Designing a minibinder against integration host factor subunit beta

The surface this binder covers on bacterial integration host factor subunit beta is the largely hydrophobic face of a helix, together with the strands and loops beside it, where several charged side chains sit. The binder is a helical protein of 80 residues. All structures and outcomes here come from computational prediction, not measurement, so real binding may differ.

Target sequence: MTVTKSNLVNRMAESTGWTKVDCEILLNGFLANIIESLQRGNRVELRGFGSFYVKERQPRLVKNPKTKKVLSVDHRFVPIFKPAKNFKLTVNRQLLKKSGLLKNES

Starting binder sequence: DAENETLPELFPKLARLFIKAKRKLEEVARKGGGKEEKEKVLDEFEEEFEREISKSDQYAFLKDYAEYLKRALRKRFLGE

Folding the sequences together gives this model.
């Protein structure tokens, strides 16, 4: 089952009593702010949640068969999310608990 | 202490500032207030928002979020 942005907006509206329109503005703006920060080459640190940053993917070297010159192609920058330690631990613990594996899986 | 606020603690405060500003703009509009009164609400919103995020350097990136939210309010209440 997939939780969508629309589902998250509905949950925000239900928990706060605010309109879905306002919740969507708040959510869309926050997401856009993260994207724009990464576009500028900045790292986004969200204490208690995780961090977003950009990693450069190693380019490939290819040789032009006619000129024999070596070219560097496919320079790419990839957005990465690294969850905080507590984020990872609580997700794992909750899923193990639901599966009945908490004490037997360790 | 308060300067090391986590985002789950900070974001609800910032969201409430947006809703507060929206409600003030609705009130100004209901009473027939004009552009100058609405601009004062937007200025107050920006000041309160920046005060909250300035408590920690890690949240400086949220200045653009303040601008995004301010633009959304301008579009709805001033048509800009």
């Amino acid at each position: 089952m997939t939780v969508t942005k629309s589902n998250l907006v509905n949950r925000m509206a239900e928990s706060t009593g605010w309109t879905k329109v306002d919740c969507e503005i708040l959510l869309n703006g926050f997401l856009a702010n993260i994207i724009e920060s990464l576009q500028r080459g900045n790292r986004v640190e969200l204490r208690g949640f995780g961090s977003f940053y950009v990693k450069e993917r190693q380019p490939r070297l290819v040789k032009n068969p006619k000129t024999k010159k070596v070219l560097s192609v496919d320079h790419r920058f990839v957005p990465i999310f690294k969850p905080a330690k507590n984020f990872k631990l609580t997700v794992n613990r909750q899923l193990l608990k639901k599966s009945g594996l908490l004490k037997n899986e360790s | 202490d308060a300067e090391n606020e986590t985002l789950p603690e900070l974001f609800p405060k910032l969201a409430r500032l947006f809703i507060k500003a929206k409600r003030k703009l609705e009130e100004v509009a209901r009473k027939g207030g004009g552009k100058e009164e609405k601009e004062k609400v937007l200025d107050e919103f920006e000041e309160e928002f920046e005060r909250e995020i300035s408590k920690s350097d890690q949240y400086a990136f949220l200045k653009d979020y303040a601008e995004y939210l301010k633009r959304a309010l301008r579009k709805r209440f001033l048509g800009e």

The binder's first and third helices lie against the target helix that carries Asp22, Ile25, Leu26, Gly29, Phe30 and Asn33. Its first helix also reaches the target's Trp18, while its N-terminal end runs past the target's Leu46 and Arg47. Each variant is compared with the reference, meaning the best design so far, which at first is the starting sequence.

1. Tyr68 to Phe. In the binder's third helix, Tyr68 rests against the target's Ile25, Asn28 and Gly29. The variant comes out behind in the prediction. Phe68 touches only Gly29, which suggests that the hydroxyl gives the ring useful reach along the target helix. Tyrosine stays.

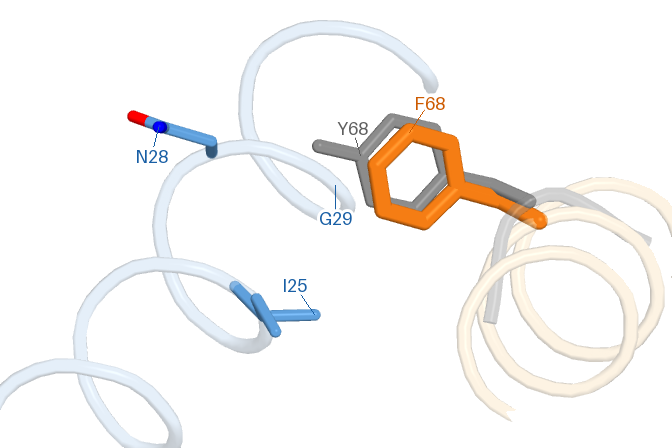
Binder Tyr68 to Phe beside target Ile25, Asn28 and Gly29, with the old side chain in gray, the new one in orange and the target's residues in blue. Here and below, any dashes link polar atoms that lie close in one sampled model; the discussion ignores those that don't recur across predictions.

2. Tyr65 to Lys. This third-helix tyrosine lies over the target's Gly29, Phe30 and Asn33 and hydrogen bonds to the backbone of target Leu26. The prediction puts the variant far behind, and the binder is no longer placed with any confidence. Glycine has no side chain, so it leaves a flat spot on a helix that a broad ring can cover. A flexible, charged lysine probably makes a poor substitute there.

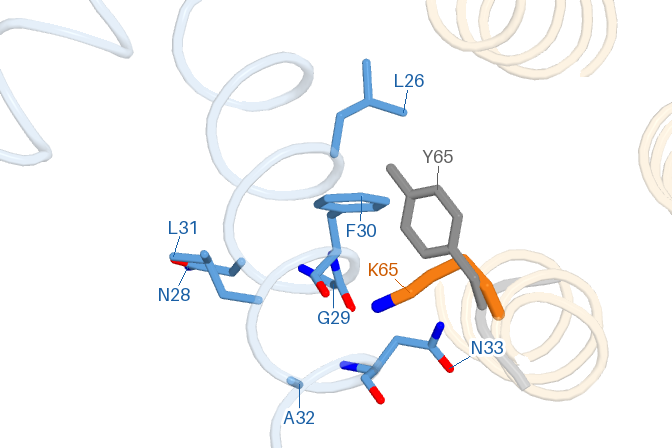
Binder Tyr65 to Lys, overlaid on the reference pose, with nearby target residues including Leu26, Gly29, Phe30 and Asn33.

3. Ile19 to Met. Ile19, in the binder's first helix, contacts the target's Trp18 and Asp22. The predicted result is about level with the reference. Methionine meets the same partners, so this spot seems to accept either a branched or an unbranched hydrophobic side chain. The edit is not kept.

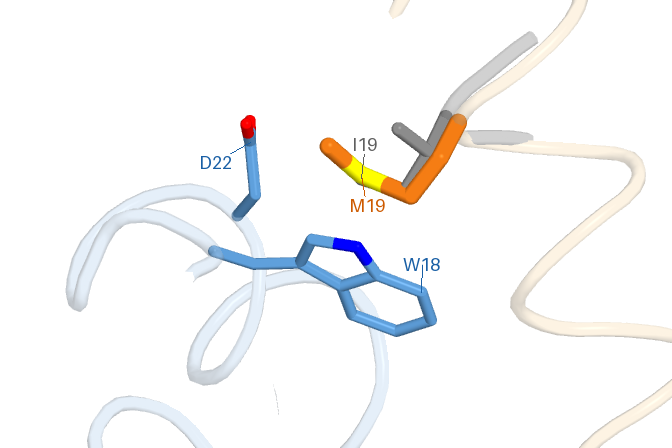
Binder Ile19 to Met next to target Trp18 and Asp22.

4. Phe18 to Trp. The binder's Phe18 projects from the first helix onto the target's Asp22, Ile25 and Leu26. This variant comes out ahead in the prediction and becomes the reference. Tryptophan has the same neighbours, and the binder's Tyr68 gains a hydrogen bond to the backbone of target Ile25. The larger ring plausibly covers Ile25 and Leu26 more fully, and it may also shift Tyr68 into a better position.

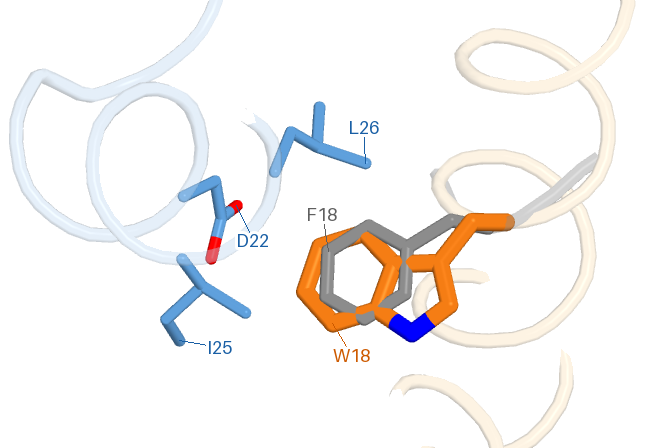
Binder Phe18 to Trp against target Asp22, Ile25 and Leu26.

5. Glu5 to Gln. Glu5 sits in the binder's N-terminal loop and only grazes the target's Arg47. The prediction hardly moves. Glutamine is just as peripheral, although the binder's Leu7 picks up a contact with target Phe49. The negative charge apparently does little this far from the arginine, and the reference keeps Glu5.

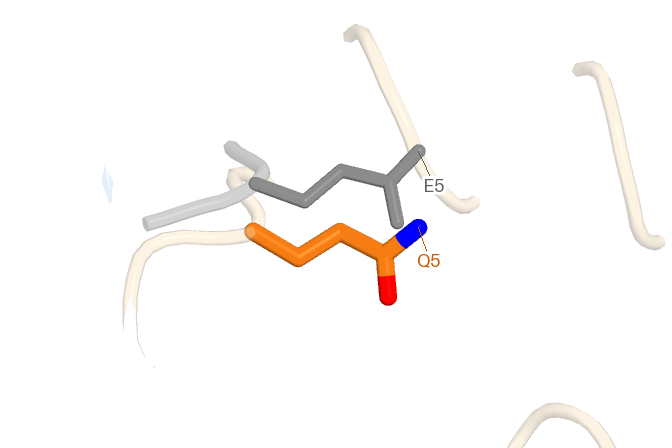
Binder Glu5 to Gln, with no target residue near enough to be shown.

6. Thr6 to Asp. Next along the same loop, Thr6 leans on the target's Arg47 and Gly48. Variant and reference finish roughly even in the prediction. Aspartate forms a salt bridge with Arg47 but loses touch with Gly48. An ion pair on a loop has to compete with water, so it may be worth no more than the packing it replaces. Threonine remains.

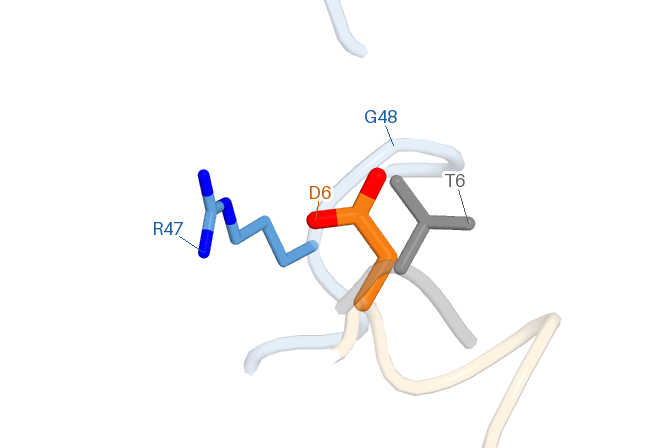
Binder Thr6 to Asp beside target Arg47 and Gly48.

7. Tyr65 to His. The binder's tyrosine covers target Gly29, Phe30 and Asn33, with its hydroxyl bonded to the backbone of Leu26. With histidine the design falls far behind in the prediction. No reliable binding arrangement emerges. Histidine is aromatic, but it is smaller and more polar, so it likely neither covers this patch well nor reaches the same backbone partner.

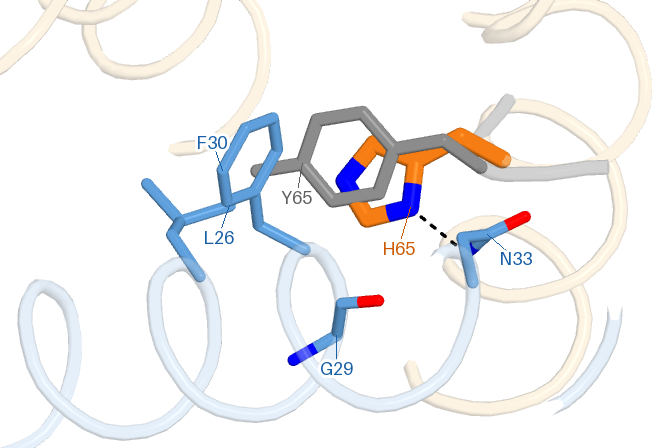
Binder Tyr65 to His with target Leu26, Gly29, Phe30 and Asn33.

8. Ala15 to Ser. Ala15 is a small first-helix residue of the binder, set against the target's Trp18 and Leu26. The prediction places this variant ahead, so it becomes the reference, carrying the tryptophan at binder position 18 with it. Serine keeps the same partners and is evidently small enough to fit. The binder's Leu7 now touches target Phe49, but that also happened in variant 5 without benefit, so the contacts do not explain the gain.

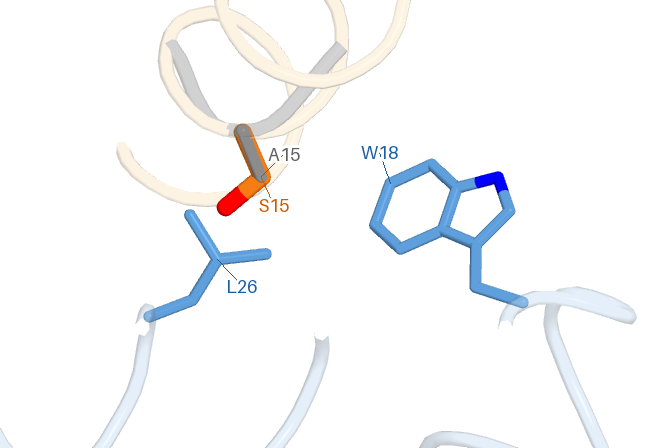
Binder Ala15 to Ser next to target Trp18 and Leu26.

9. Tyr65 to Asp. This edit replaces the binder ring that spans target Gly29, Phe30 and Asn33 and bonds to the Leu26 backbone. It comes out far behind in the prediction, with the binder's position on the target left uncertain. Aspartate is short, and burying its charge beside Phe30 would be costly. Since lysine fares similarly, the sign of the charge is unlikely to be the issue.

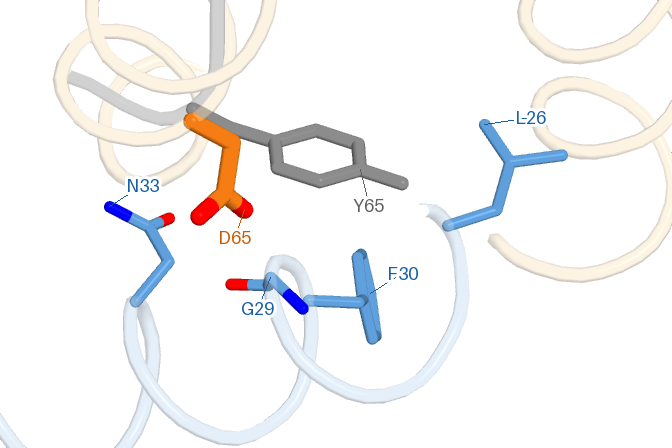
Binder Tyr65 to Asp, superimposed on the reference pose, near target Leu26, Gly29, Phe30 and Asn33.

10. Arg16 to Phe. In the binder's first helix, Arg16 lies against the target's Trp18. The variant trails the reference by a wide margin in the prediction. Phenylalanine still touches that tryptophan, so the contacts alone do not account for the drop. One possibility is that arginine offers a favorable cation–π interaction with the indole while remaining comfortable in water, which a rigid hydrophobic ring cannot do.

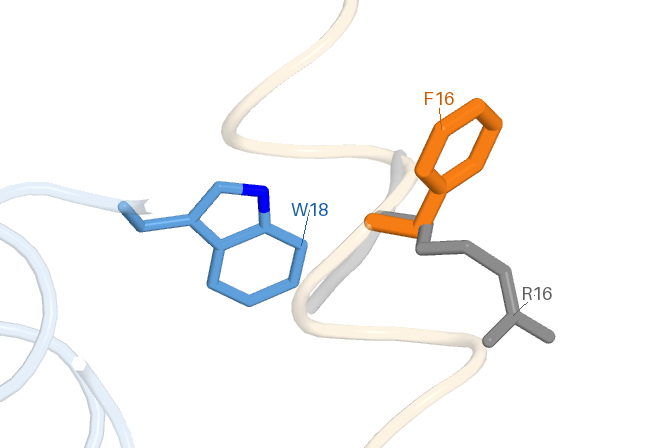
Binder Arg16 to Phe alongside target Trp18.

11. Gln58 to Leu. Gln58, in the loop before the binder's third helix, only brushes the target's Glu45 and Arg47. Here the prediction has the variant behind. Leucine reaches target Leu46, and the binder's Phe61 gains contact with target Phe30 and Ile34. However, the binder's N-terminal end loosens: Asn4 leaves target Arg47, Thr6 leaves Gly48, and Leu7 loses its backbone hydrogen bond with Arg47. The new hydrophobic packing seems to cost more than it brings, and glutamine is retained.

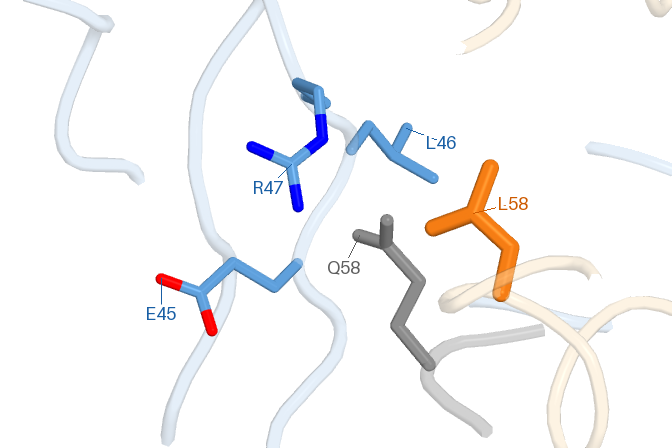
Binder Gln58 to Leu near target Glu45, Leu46 and Arg47.

12. Tyr65 to Asn. The residue replaced is again the binder's tyrosine over target Gly29, Phe30 and Asn33, hydrogen bonded to the Leu26 backbone. The predicted outcome is far behind the reference, and no dependable pose is found. Asparagine is neutral and can form hydrogen bonds, so charge is not the whole problem at this position. The common thread appears to be the loss of a large, mostly hydrophobic ring.

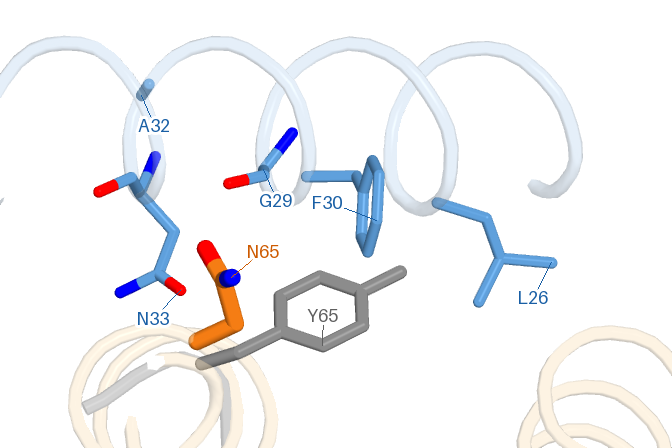
Binder Tyr65 to Asn, placed on the reference pose, with target residues including Leu26, Gly29, Phe30 and Asn33.

13. Asp64 to Asn. From the binder's third helix, Asp64 forms a salt bridge with the target's Arg40. The variant comes out neither ahead nor behind in the prediction. Asparagine only skims target Asn33 and Arg40, and other contacts reshuffle. The binder's Asp57 pairs with target Arg47, Gln58 meets Glu45 and Phe61 meets Phe30, while binder Asn4, Leu62 and Tyr65 each give up an interaction. The bridge to Arg40 looks dispensable, or at least replaceable. The reference is unchanged.

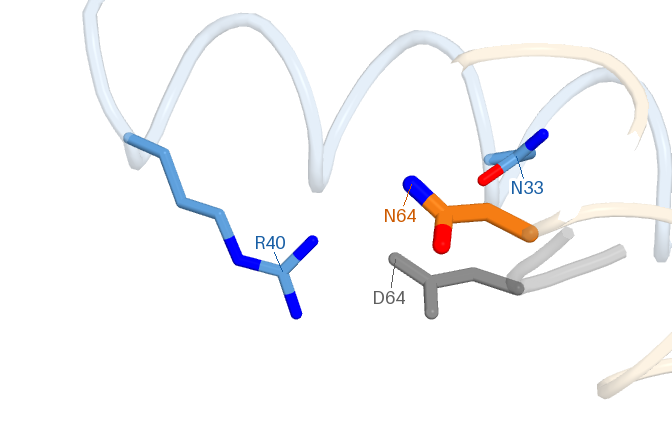
Binder Asp64 to Asn beside target Asn33 and Arg40.

14. Leu7 to Asn. At the start of the binder's first helix, Leu7 nestles among the target's Phe30, Leu46 and Phe49, and its backbone hydrogen bonds with that of Arg47. The edit leaves the design behind in the prediction. Asparagine makes no lasting contact with the target. The binder's Asn4 also lets go of target Arg47 and Leu62 leaves Phe30, and new contacts by binder Gln58 and Phe61 do not make up for it. A polar amide is probably a poor match for this hydrophobic cluster.

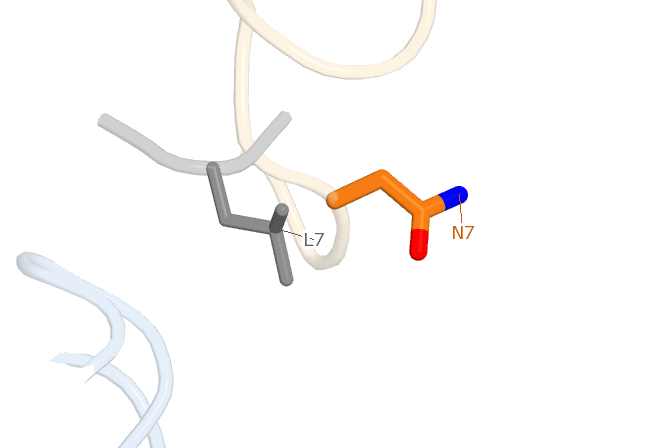
Binder Leu7 to Asn, with the previous binder overlaid on the new pose and no target residue close enough to draw.

15. Tyr65 to Phe. This removes only the hydroxyl from the binder's tyrosine, which bonds to the backbone of target Leu26 while the ring covers Gly29, Phe30 and Asn33. The variant comes out behind in the prediction, though by less than the other replacements here. Phenylalanine keeps the packing and makes a backbone hydrogen bond to target Asn33, but the bond to Leu26 is gone, as is the one from binder Tyr68 to target Ile25. The ring therefore seems to hold the pose, with the hydroxyl adding a further benefit.

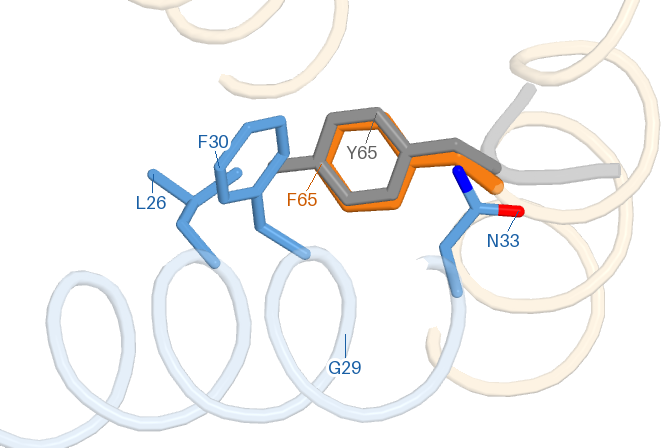
Binder Tyr65 to Phe over target Leu26, Gly29, Phe30 and Asn33.

16. Leu7 to Lys. The binder's leucine sits against target Phe30, Leu46 and Phe49 and shares a backbone hydrogen bond with Arg47. In the prediction, lysine puts the design behind. It finds no stable partner, and binder Thr6, Phe61 and Leu62 lose target Gly48, Leu46 and Phe30 respectively, although Phe61 and Tyr68 make new contacts along the target helix. As with asparagine, the backbone bond disappears after a side-chain change, which suggests that leucine's packing is what holds this stretch of chain in place.

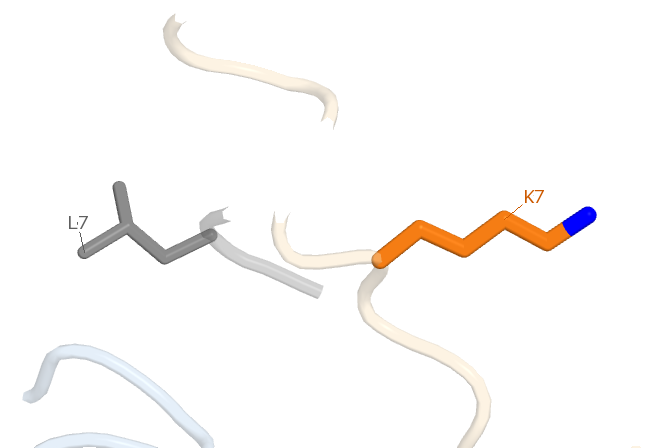
Binder Leu7 to Lys, showing the earlier binder superimposed on the new pose, with no target residue in drawing range.

17. Leu62 to Tyr. Leu62, in the binder's third helix, touches the target's Phe30. The variant moves ahead in the prediction and becomes the reference. Tyrosine keeps that contact, and the preceding binder loop engages: Asp57 forms a salt bridge with target Arg47, and Gln58 both rests on target Glu45 and hydrogen bonds to its backbone. Meanwhile binder Tyr65 loses target Asn33 and Tyr68 loses Ile25. The bigger ring may seat the binder more favorably against the strand, though similar loop contacts in variant 13 bring no net gain, so they may be only part of the reason.

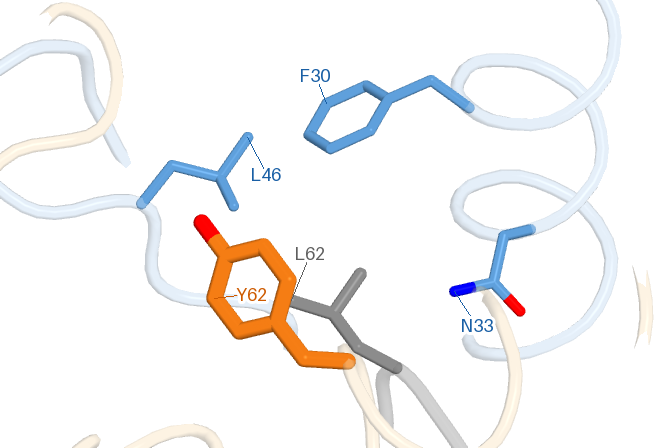
Binder Leu62 to Tyr near target Phe30, Asn33 and Leu46.

The best design overall is variant 17, which combines Phe18 to Trp, Ala15 to Ser and Leu62 to Tyr. It comes out far ahead of the starting design in the prediction, and its interface is modelled with confidence.

Final binder sequence: DAENETLPELFPKLSRLWIKAKRKLEEVARKGGGKEEKEKVLDEFEEEFEREISKSDQYAFYKDYAEYLKRALRKRFLGE

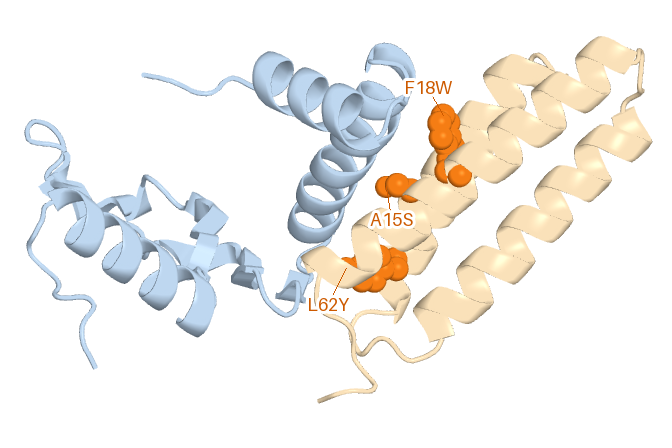
The whole final complex, with the target in pale blue, the binder in pale orange and the side chains that differ from the start as orange spheres.

For this target, the predictions favor large aromatic side chains along the helix face from Ile25 to Asn33. The most sensitive binder position tested is 65, where tyrosine covers target Gly29 and Phe30 and bonds to the Leu26 backbone. Tryptophan is preferred to phenylalanine at binder position 18, tyrosine to leucine at 62, and tyrosine to phenylalanine at 68. Binder Phe11, Phe61 and Leu69 complete this hydrophobic surface in the model, but their importance is untested.

On the flanks, the predictions favor leucine at binder position 7, against target Phe30, Leu46 and Phe49. Beside the target's Trp18 they favor binder Ser15 and Arg16, with either isoleucine or methionine at 19. Adding a salt bridge at binder position 6 or removing one at 64 makes little predicted difference, and the bridges from binder Lys22 and Arg76 to target Asp22 are untested. The edits to avoid are small polar or charged side chains at binder positions 7 and 65, phenylalanine at 16, and leucine at 58, where added hydrophobic contact comes with a looser hold on the target's Arg47 loop.